The target is large ribosomal subunit protein uL6 from Methanomicrobiales.

Target sequence: MGITRRVEIPPGVDVTLEESVLTVSGPKGTLTRSMRFPQIDVTLEDGELVVSTTSDKKRFLAMSGTLEALAKSMIQGVAEGYEYRMKVVYSHFPIQLKLQGNRLEINNFLGEKQPRIAKILEGVTVKLGNDEVVLTGIDREKVGNTAANIEHATRITKRDPRVFQDGIYITERA

Starting antibody Fv, numbered sequentially along each chain: VH: EVTLKESGPALVKPTQTLTLTCTFSGFSLSTSPVQVGWIRQPPGKALEWLANIYRRDIKNYNPSLKNRLTISKDTSKNQVVLTMTNMDPVDTATYYCARTLGAFAAVWGQGTMVTVSS VL: DIQMTQSPSSLSASVGDRVTITCLASEDVSQNLAWYQQKPGKAPKLLIYAADHLKSGVPSRFSGSGSGTDYTLTISSLQPEDFATYYCQQSYGDSQTFGGGTKVEIK

The predicted pose of the binder on its target:
């Protein structure tokens, strides 16, 4: 007979819900999302965000879980933030990285003369270390998608990937 | 019905600090947590977001302007205040305050024109 | 900053026409997209929020659609009071950005 999902709001995080628009604010910043979806009710009750549906249809049951997960990720993002760590891997041609605005230039990949380019999405901070790239931000999707952009930019398409494993790969998610 | 009205100087000299106030009617800031934003529009140009203030004094600023902007609430006067330092002729614009729905500007003030010239 | 490209910059239309205005974001804004109407000398008014949520009191001839980076405002049957400039706004990034505007004029 439907489902009810509850998301606790930790100390230090402020949540408002007006006309189904959720605003979540914390030490790391503020995120806003619409939580309106057919057959799904979202309310604030006694320090909890409540996501419920009375429908038994699989689509609405699944969407209630998606909205619950989105709310949890927004809360964690503004409270603690997200951090992805990536490892720079090469065997022969040292990869050289340069930040240029919203772009990461990946030079000397497999000895290529043209740089590979990865877009850094809005709100994502990049720190370059010794053979490491660290991504941080409050929006889990933006951090994850920026990491994916970097992995994709170093995709090996003209060589056997079992032999040539140069690239920049996610090693930690936090 | 909630209404907002901007007030401040119509003329500011370059390098001076602009102070704008947004005064609310139809509710009290001391008893009603609301979210307020500031937006400007240079003559004949597009809108530009400046800052938002949320509940519990949580603030968000346009990154390109954040070193020049301060937003605050003055609940005793039922006002939200924006200050912008080091004004320049390019800052000439109509300045609006708005009650926001999340980050969306749901109810706008009428706007106040600020001219920056020597 | 997320760039918002709004097109067309202007259009001429007759009363009763279907009008479509588009907004392209430089990155996915995940439905954090609003549409505003502004008449000369007046403050903007919110029409659509969260991409497709009609603001209370806005006529049903206005609708919003789109996802990811591509968003559309549609006026199903243009009325005399709809001649105005329309702006999109994203509120997903660290900064909120507006499109350049679309001026809708009477033909």
């Amino acid at each position: 007979m439907g489902i009810t999902r509850r998301v606790e709001i930790p100390p230090g995080v402020d949540v408002t819900l007006e006309e189904s628009v959720l605003t979540v604010s914390g030490p790391k910043g503020t995120l806003t999302r619409s939580m309106r979806f057919p057959q799904i009710d979202v309310t604030l009750e006694d320090g909890e965000l409540v996501v419920s549906t009375t429908s038994d249809k699989k689509r609405f049951l699944a969407m209630s879980g998606t909205l619950e997960a989105l709310a949890k990720s927004m809360i964690q993002g503004v409270a603690e933030g997200y951090e992805y760590r990536m490892k720079v891997v090469y065997s022969h041609f040292p990869i050289q990285l340069k930040l240029q605005g919203n772009r990461l230039e990946i030079n000397n990949f497999l000895g290529e003369k043209q740089p590979r380019i990865a877009k850094i999405l809005e709100g994502v901070t990049v720190k370059l270390g010794n053979d490491e790239v660290v991504l941080t931000g409050i929006d889990r999707e933006k951090v994850g998608n920026t990491a994916a952009n970097i992995e994709h930019a170093t995709r090996i398409t003209k060589r056997d990937p079992r032999v040539f494993q140069d690239g920049i790969y996610i090693t930690e998610r936090a | 019905e909630v209404t907002l009205k901007e007030s401040g100087p119509a003329l500011v000299k370059p390098t001076q600090t602009l102070t704008l106030t947004c005064t609310f009617s139809g509710f009290s800031l001391s008893t009603s947590p609301v979210q307020v934003g500031w937006i400007r529009q240079p003559p004949g140009k597009a809108l530009e977001w400046l800052a938002n203030i949320y509940r519990r004094d949580i603030k968000n600023y346009n990154p390109s302007l954040k070193n020049r902007l301060t937003i605050s609430k003055d609940t005793s006067k039922n006002q939200v205040v924006l200050t912008m330092t080091n004004m320049d002729p390019v800052d000439t614009a109509t300045y609006y305050c708005a009650r926001t729905l999340g980050a969306f500007a749901a109810v706008w003030g009428q706007g106040t024109m600020v001219t920056v010239s020597s | 900053d997320i760039q918002m490209t709004q097109s067309p910059s202007s259009l001429s239309a007759s009363v009763g026409d279907r009008v479509t205005i588009t907004c392209l974001a430089s990155e996915d804004v995940s439905q954090n997209l609003a549409w505003y109407q502004q008449k000369p000398g007046k403050a903007p008014k919110l029409l659509i929020y969260a991409a497709d949520h009609l603001k209370s009191g806005v006529p049903s001839r206005f609708s919003g659609s789109g996802s990811g980076t591509d968003y559309t405002l549609t006026i199903s049957s243009l009325q005399p009071e709809d001649f105005a400039t329309y702006y999109c706004q994203q509120s997903y990034g660290d900064s909120q950005t507006f499109g350049g505007g679309t001026k809708v004029e009477i033909k």

All structures and binding outcomes here are computed predictions, not measurements.

Problem 1. How does the starting design respond to heavy Gly102→Asp together with light Tyr92→Trp?

Solution. The pair is predicted to weaken binding sharply, so the start remains the running best. Heavy Gly102 grazes target Val21, Thr23 and Thr32, while light Tyr92 hydrogen-bonds to target Arg33 and Asp139 and rests against both and Lys142. The variant has no reliable modeled placement. Aspartate may crowd the target's strands, and tryptophan lacks tyrosine's hydroxyl, but either mutation could be responsible.

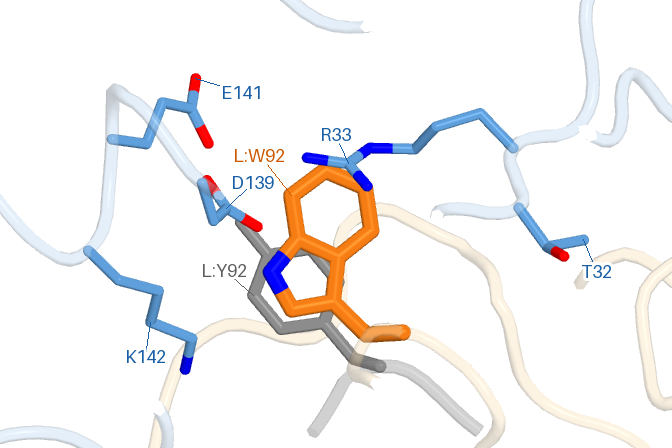
Light Tyr92→Trp is overlaid on the earlier pose near target Arg33, Asp139 and Lys142, with the old side chain gray, the new one orange and target residues blue. These views use one predicted model apiece and draw its polar contacts as dashes; the text goes by what most predictions agree on, which may be fewer bonds.

Problem 2. What happens with heavy Gln35→Ile and light Gly93→Thr?

Solution. These mutations are predicted to boost binding, and both enter the running best. Light Thr93 packs against target Glu122, which glycine hardly reaches. Heavy residue 35 only skims target Thr16 and Thr23 either way. Elsewhere, heavy Phe104 gains contact with target Val21, though light Glu27 comes near the like charge of target Glu122. Added packing plausibly explains the gain, but neither mutation is tested alone.

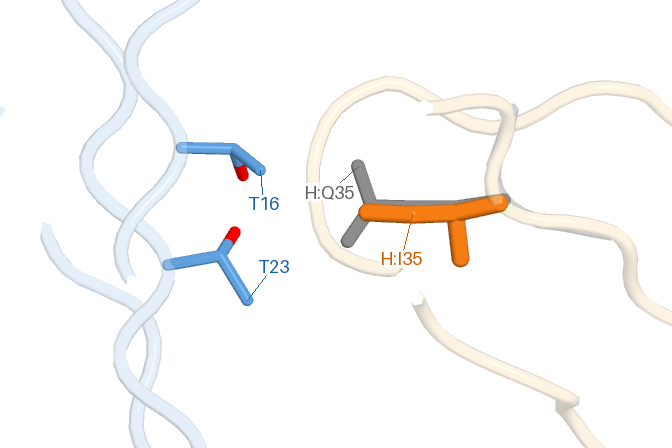
Heavy Gln35→Ile is shown beside target Thr16 and Thr23.

Problem 3. What is the effect of heavy Arg55→Tyr with heavy Asn60→Gln?

Solution. This trial is predicted to diminish binding greatly and is set aside. Heavy Arg55 lies against target Asp14 and Thr16 and forms a salt bridge with the aspartate, whereas heavy Asn60 merely brushes target Thr30. The variant cannot be positioned with confidence, but losing the positive charge opposite target Asp14 is a likely cause.

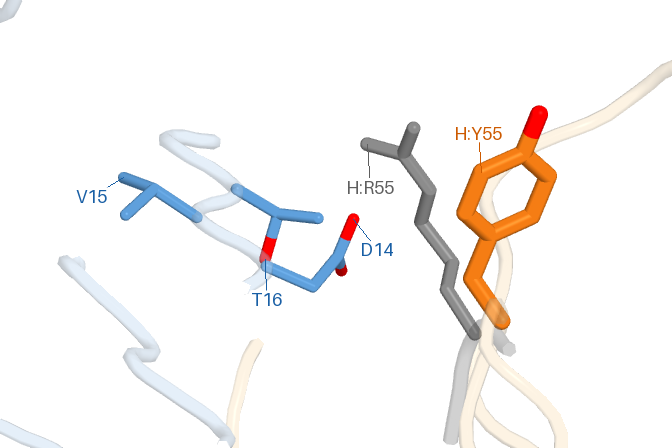
Heavy Arg55→Tyr is overlaid on the earlier pose beside target Asp14, Val15 and Thr16.

Problem 4. How does light Asp94→Leu fare?

Solution. It is predicted to weaken binding severely, and the running best stands. Light Asp94 makes only glancing contact with target Gly29, Thr30 and Ile138, and leucine yields no dependable complex. Such faint contacts do not explain so large a loss, though the site may prefer a polar side chain.

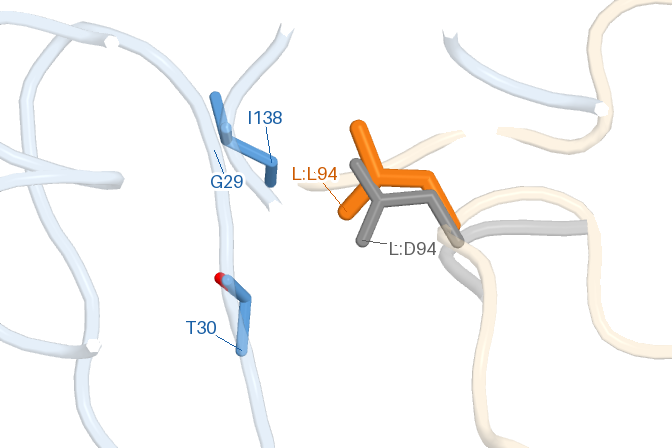
Light Asp94→Leu is shown with target Gly29, Thr30 and Ile138.

Problem 5. What follows from heavy Arg99→Lys and heavy Phe104→Val?

Solution. Together they are predicted to diminish binding sharply, so neither is kept. In CDR-H3, heavy Arg99 forms a salt bridge with target Glu18, and heavy Phe104 leans on target Val21. The variant's contacts are uncertain. Lysine keeps the charge but may lack the necessary reach, and valine may leave a gap where the ring sits.

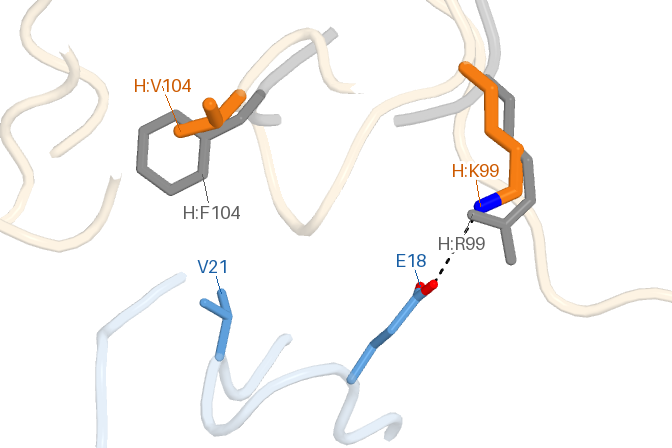
Heavy Arg99→Lys and Phe104→Val are shown with target Glu18 and Val21.

Problem 6. How do light His53→Lys and light Tyr92→Asn affect the running best?

Solution. They are predicted to weaken binding greatly and are dropped. Light His53 hydrogen-bonds to target Ser34 and Arg36, while light Tyr92 lies against target Arg33 and Lys142 and hydrogen-bonds to Asp139. No convincing arrangement emerges for the variant. Lysine could repel target Arg36, and asparagine probably cannot replace a broad aromatic surface.

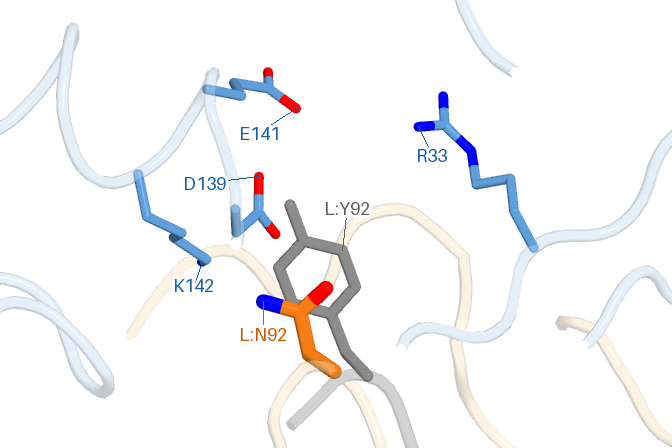
Light Tyr92→Asn is shown among target Arg33, Asp139, Glu141 and Lys142.

Problem 7. What do heavy Arg56→Asn and light Asn32→Ala do?

Solution. The combination is predicted to diminish binding, leaving the running best unchanged. Heavy Asn56 still touches target Asp14 but loses arginine's salt bridge to it. Light Asn32 grazes target Thr32 and Arg33, whereas alanine has no consistent contact. The missing charge pair seems the likelier cause, although the trial does not separate the mutations.

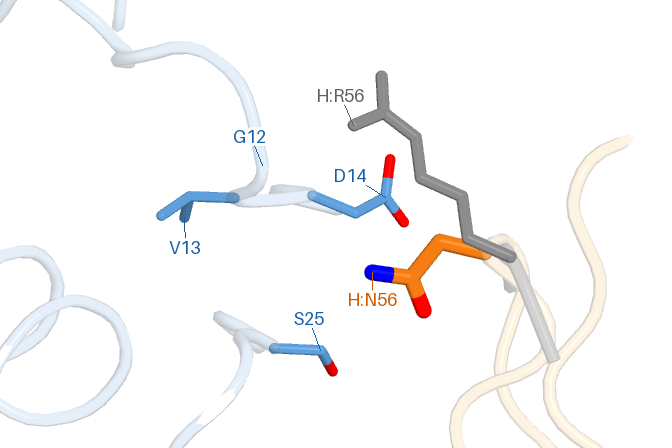
Heavy Arg56→Asn is shown near target Gly12, Val13, Asp14 and Ser25.

Problem 8. What if heavy Arg99→Lys is paired with heavy Leu101→Asn?

Solution. This pairing is predicted to weaken binding severely and is discarded. Both original residues engage target Glu18, heavy Arg99 through a salt bridge and heavy Leu101 through packing. The variant lacks a trustworthy placement. Sharing lysine with trial 5 casts suspicion on that mutation, but losing leucine's nonpolar surface may also matter.

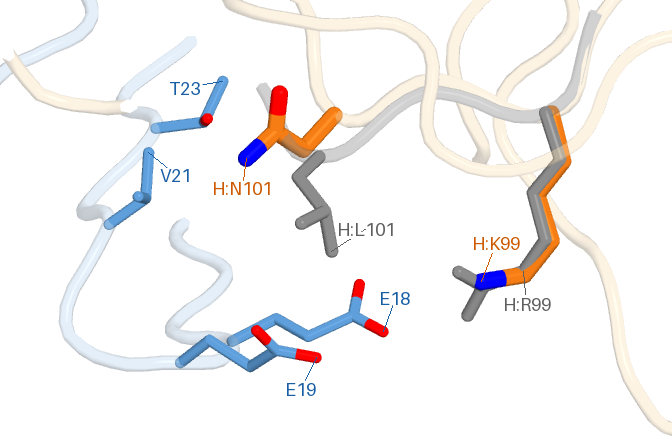
Heavy Leu101→Asn and Arg99→Lys are overlaid on the earlier pose near target Glu18, Glu19 and Val21.

Problem 9. What results from heavy Arg56→Pro with light Tyr92→Leu?

Solution. These mutations are predicted to diminish binding greatly, and neither carries forward. The new complex is too uncertain to interpret. Proline cannot reproduce the salt bridge to target Asp14 and may distort CDR-H2. Leucine removes the ring lying against target Arg33 and Lys142, and its side chain cannot hydrogen-bond to target Asp139.

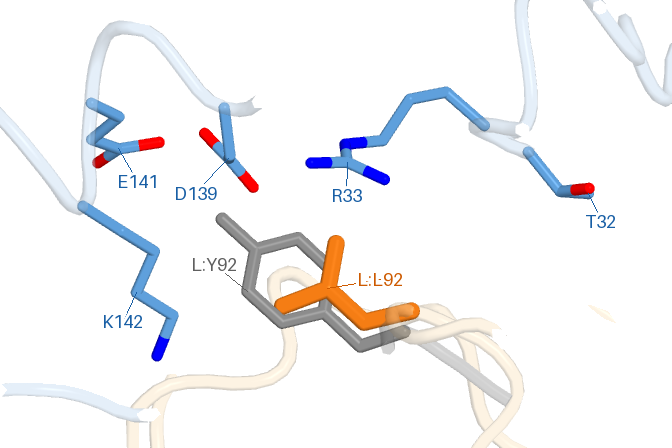
Light Tyr92→Leu is overlaid on the earlier pose near target Arg33, Asp139 and Lys142.

Problem 10. How does heavy Leu101→Ile compare with the running best?

Solution. It is predicted to strengthen binding and becomes the running best. Leucine packs only against target Glu18, while isoleucine also meets Glu19 and Val21. The side chains are equal in size and both nonpolar, so branching closer to the backbone probably fits this patch of strand and loop better.

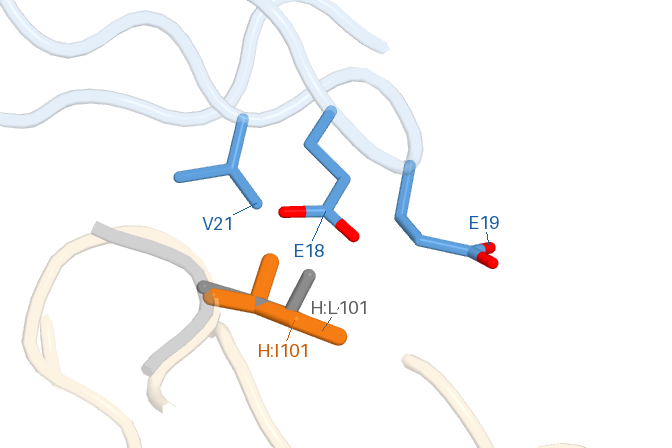
Heavy Leu101→Ile is shown with target Glu18, Glu19 and Val21.

Problem 11. What is the outcome of heavy Arg56→Gly and light Asn32→Ser?

Solution. The pair is predicted to weaken binding sharply and is not retained. In the running best, heavy Arg56 rests on target Asp14, and light Asn32 skims target Thr32 and Arg33. The variant finds no reliable orientation. Glycine removes the charged side chain and may loosen the loop, though serine's share is unknown.

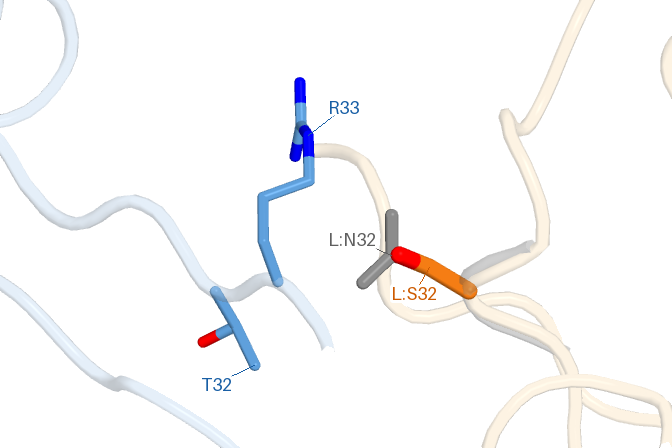
Light Asn32→Ser is overlaid on the earlier pose beside target Thr32 and Arg33.

Problem 12. What does heavy Ile58→Phe do?

Solution. This mutation is predicted to boost binding and joins the running best. Isoleucine at this CDR-H2 position contacts target Ser25, and phenylalanine extends the contact to target Asp14 and Gly26. A flat ring likely suits the shallow strand surface offered by serine and glycine.

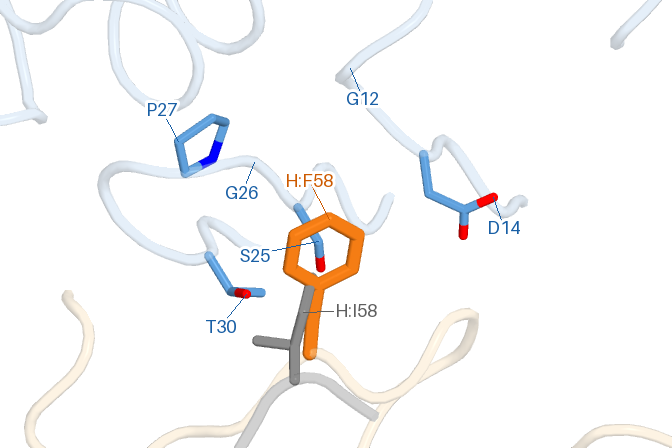
Heavy Ile58→Phe is shown near target Asp14, Ser25 and Gly26.

Problem 13. How do heavy Ile35→Phe and light Asp94→Gln fare together?

Solution. They are predicted to strengthen binding, giving a new running best. Heavy Ile35 by now packs against target Thr23, and phenylalanine reaches Thr16 as well. Where light Asp94 only brushes target Thr30 and Ile138, glutamine settles against target Gly29 and Ile138 and hydrogen-bonds to the Thr30 backbone. Leucine's side chain cannot make that bond, consistent with the polar preference suggested by trial 4.

Meanwhile, heavy Arg55 loses its packing against target Thr16, and light Tyr92 loses a hydrogen bond to target Arg33. The gains apparently outweigh these losses, but neither mutation can be credited separately.

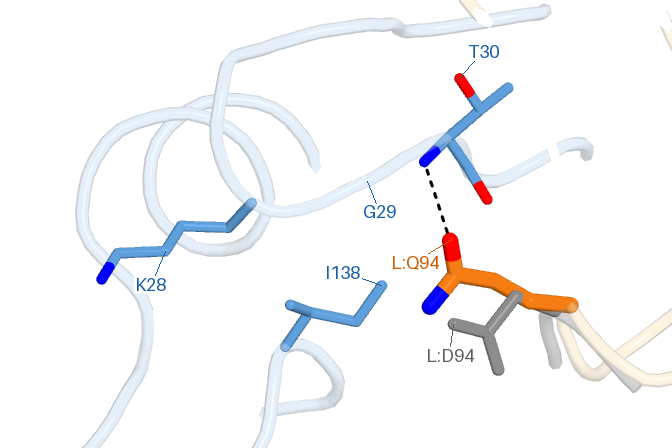
Light Asp94→Gln is shown with target Lys28, Gly29, Thr30 and Ile138.

Problem 14. What happens with heavy Phe58→Ser?

Solution. Serine is predicted to diminish binding, so phenylalanine stays. The new hydrogen bond to target Thr30 comes at the cost of packing against target Asp14, Ser25 and Gly26. Taken with trial 12, this suggests that covering the surface matters more here than adding a polar contact.

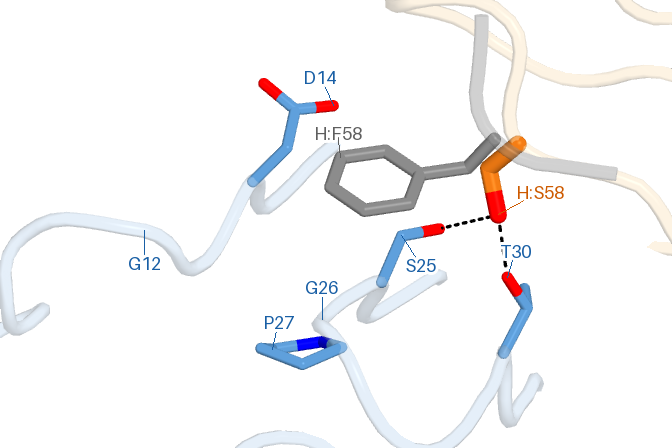
Heavy Phe58→Ser is shown near target Asp14, Ser25, Gly26 and Thr30.

The overall best is the design from trial 13. Relative to the start, it carries heavy Gln35→Phe, Ile58→Phe and Leu101→Ile, plus light Gly93→Thr and Asp94→Gln, which together are predicted to strengthen binding greatly.

Final sequence: VH: EVTLKESGPALVKPTQTLTLTCTFSGFSLSTSPVFVGWIRQPPGKALEWLANIYRRDFKNYNPSLKNRLTISKDTSKNQVVLTMTNMDPVDTATYYCARTIGAFAAVWGQGTMVTVSS VL: DIQMTQSPSSLSASVGDRVTITCLASEDVSQNLAWYQQKPGKAPKLLIYAADHLKSGVPSRFSGSGSGTDYTLTISSLQPEDFATYYCQQSYTQSQTFGGGTKVEIK

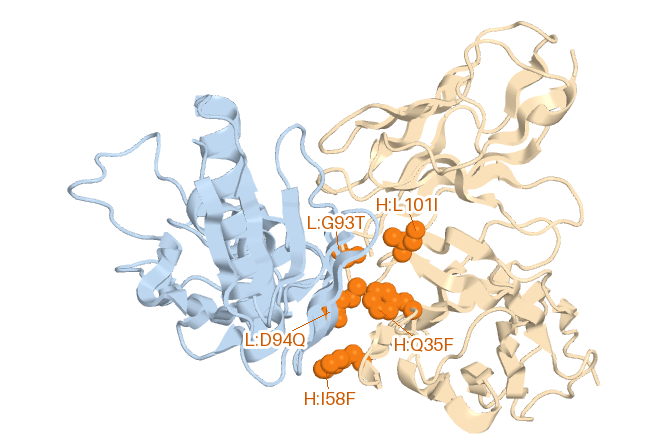
The final complex shows the target in pale blue and the binder in pale orange, with side chains that differ from the start as orange spheres.

On the heavy chain, the predictions favor arginines at 55 and 56 facing target Asp14, and at 99 facing target Glu18. They favor aromatic cover over the strands, with heavy Phe35 on target Thr16 and Thr23 and heavy Phe58 on target Ser25 and Gly26. Heavy Tyr54, never varied, adds contact with target Thr23 and Thr30. Heavy Ile101 and Phe104 supply nonpolar packing around target Val21.

On the light chain, they favor Tyr92 against target Arg33, Asp139 and Lys142, and His53 beside target Arg36. Neutral polar residues complete the fit, with light Thr93 against target Glu122 and light Gln94 reaching the backbone of target Thr30.

The predictions argue directly against serine at heavy 58 and leucine at light 94. They also discourage replacing the interface arginines, even with lysine at heavy 99, or exchanging light Tyr92 or Asn32, although that evidence comes only from paired mutations.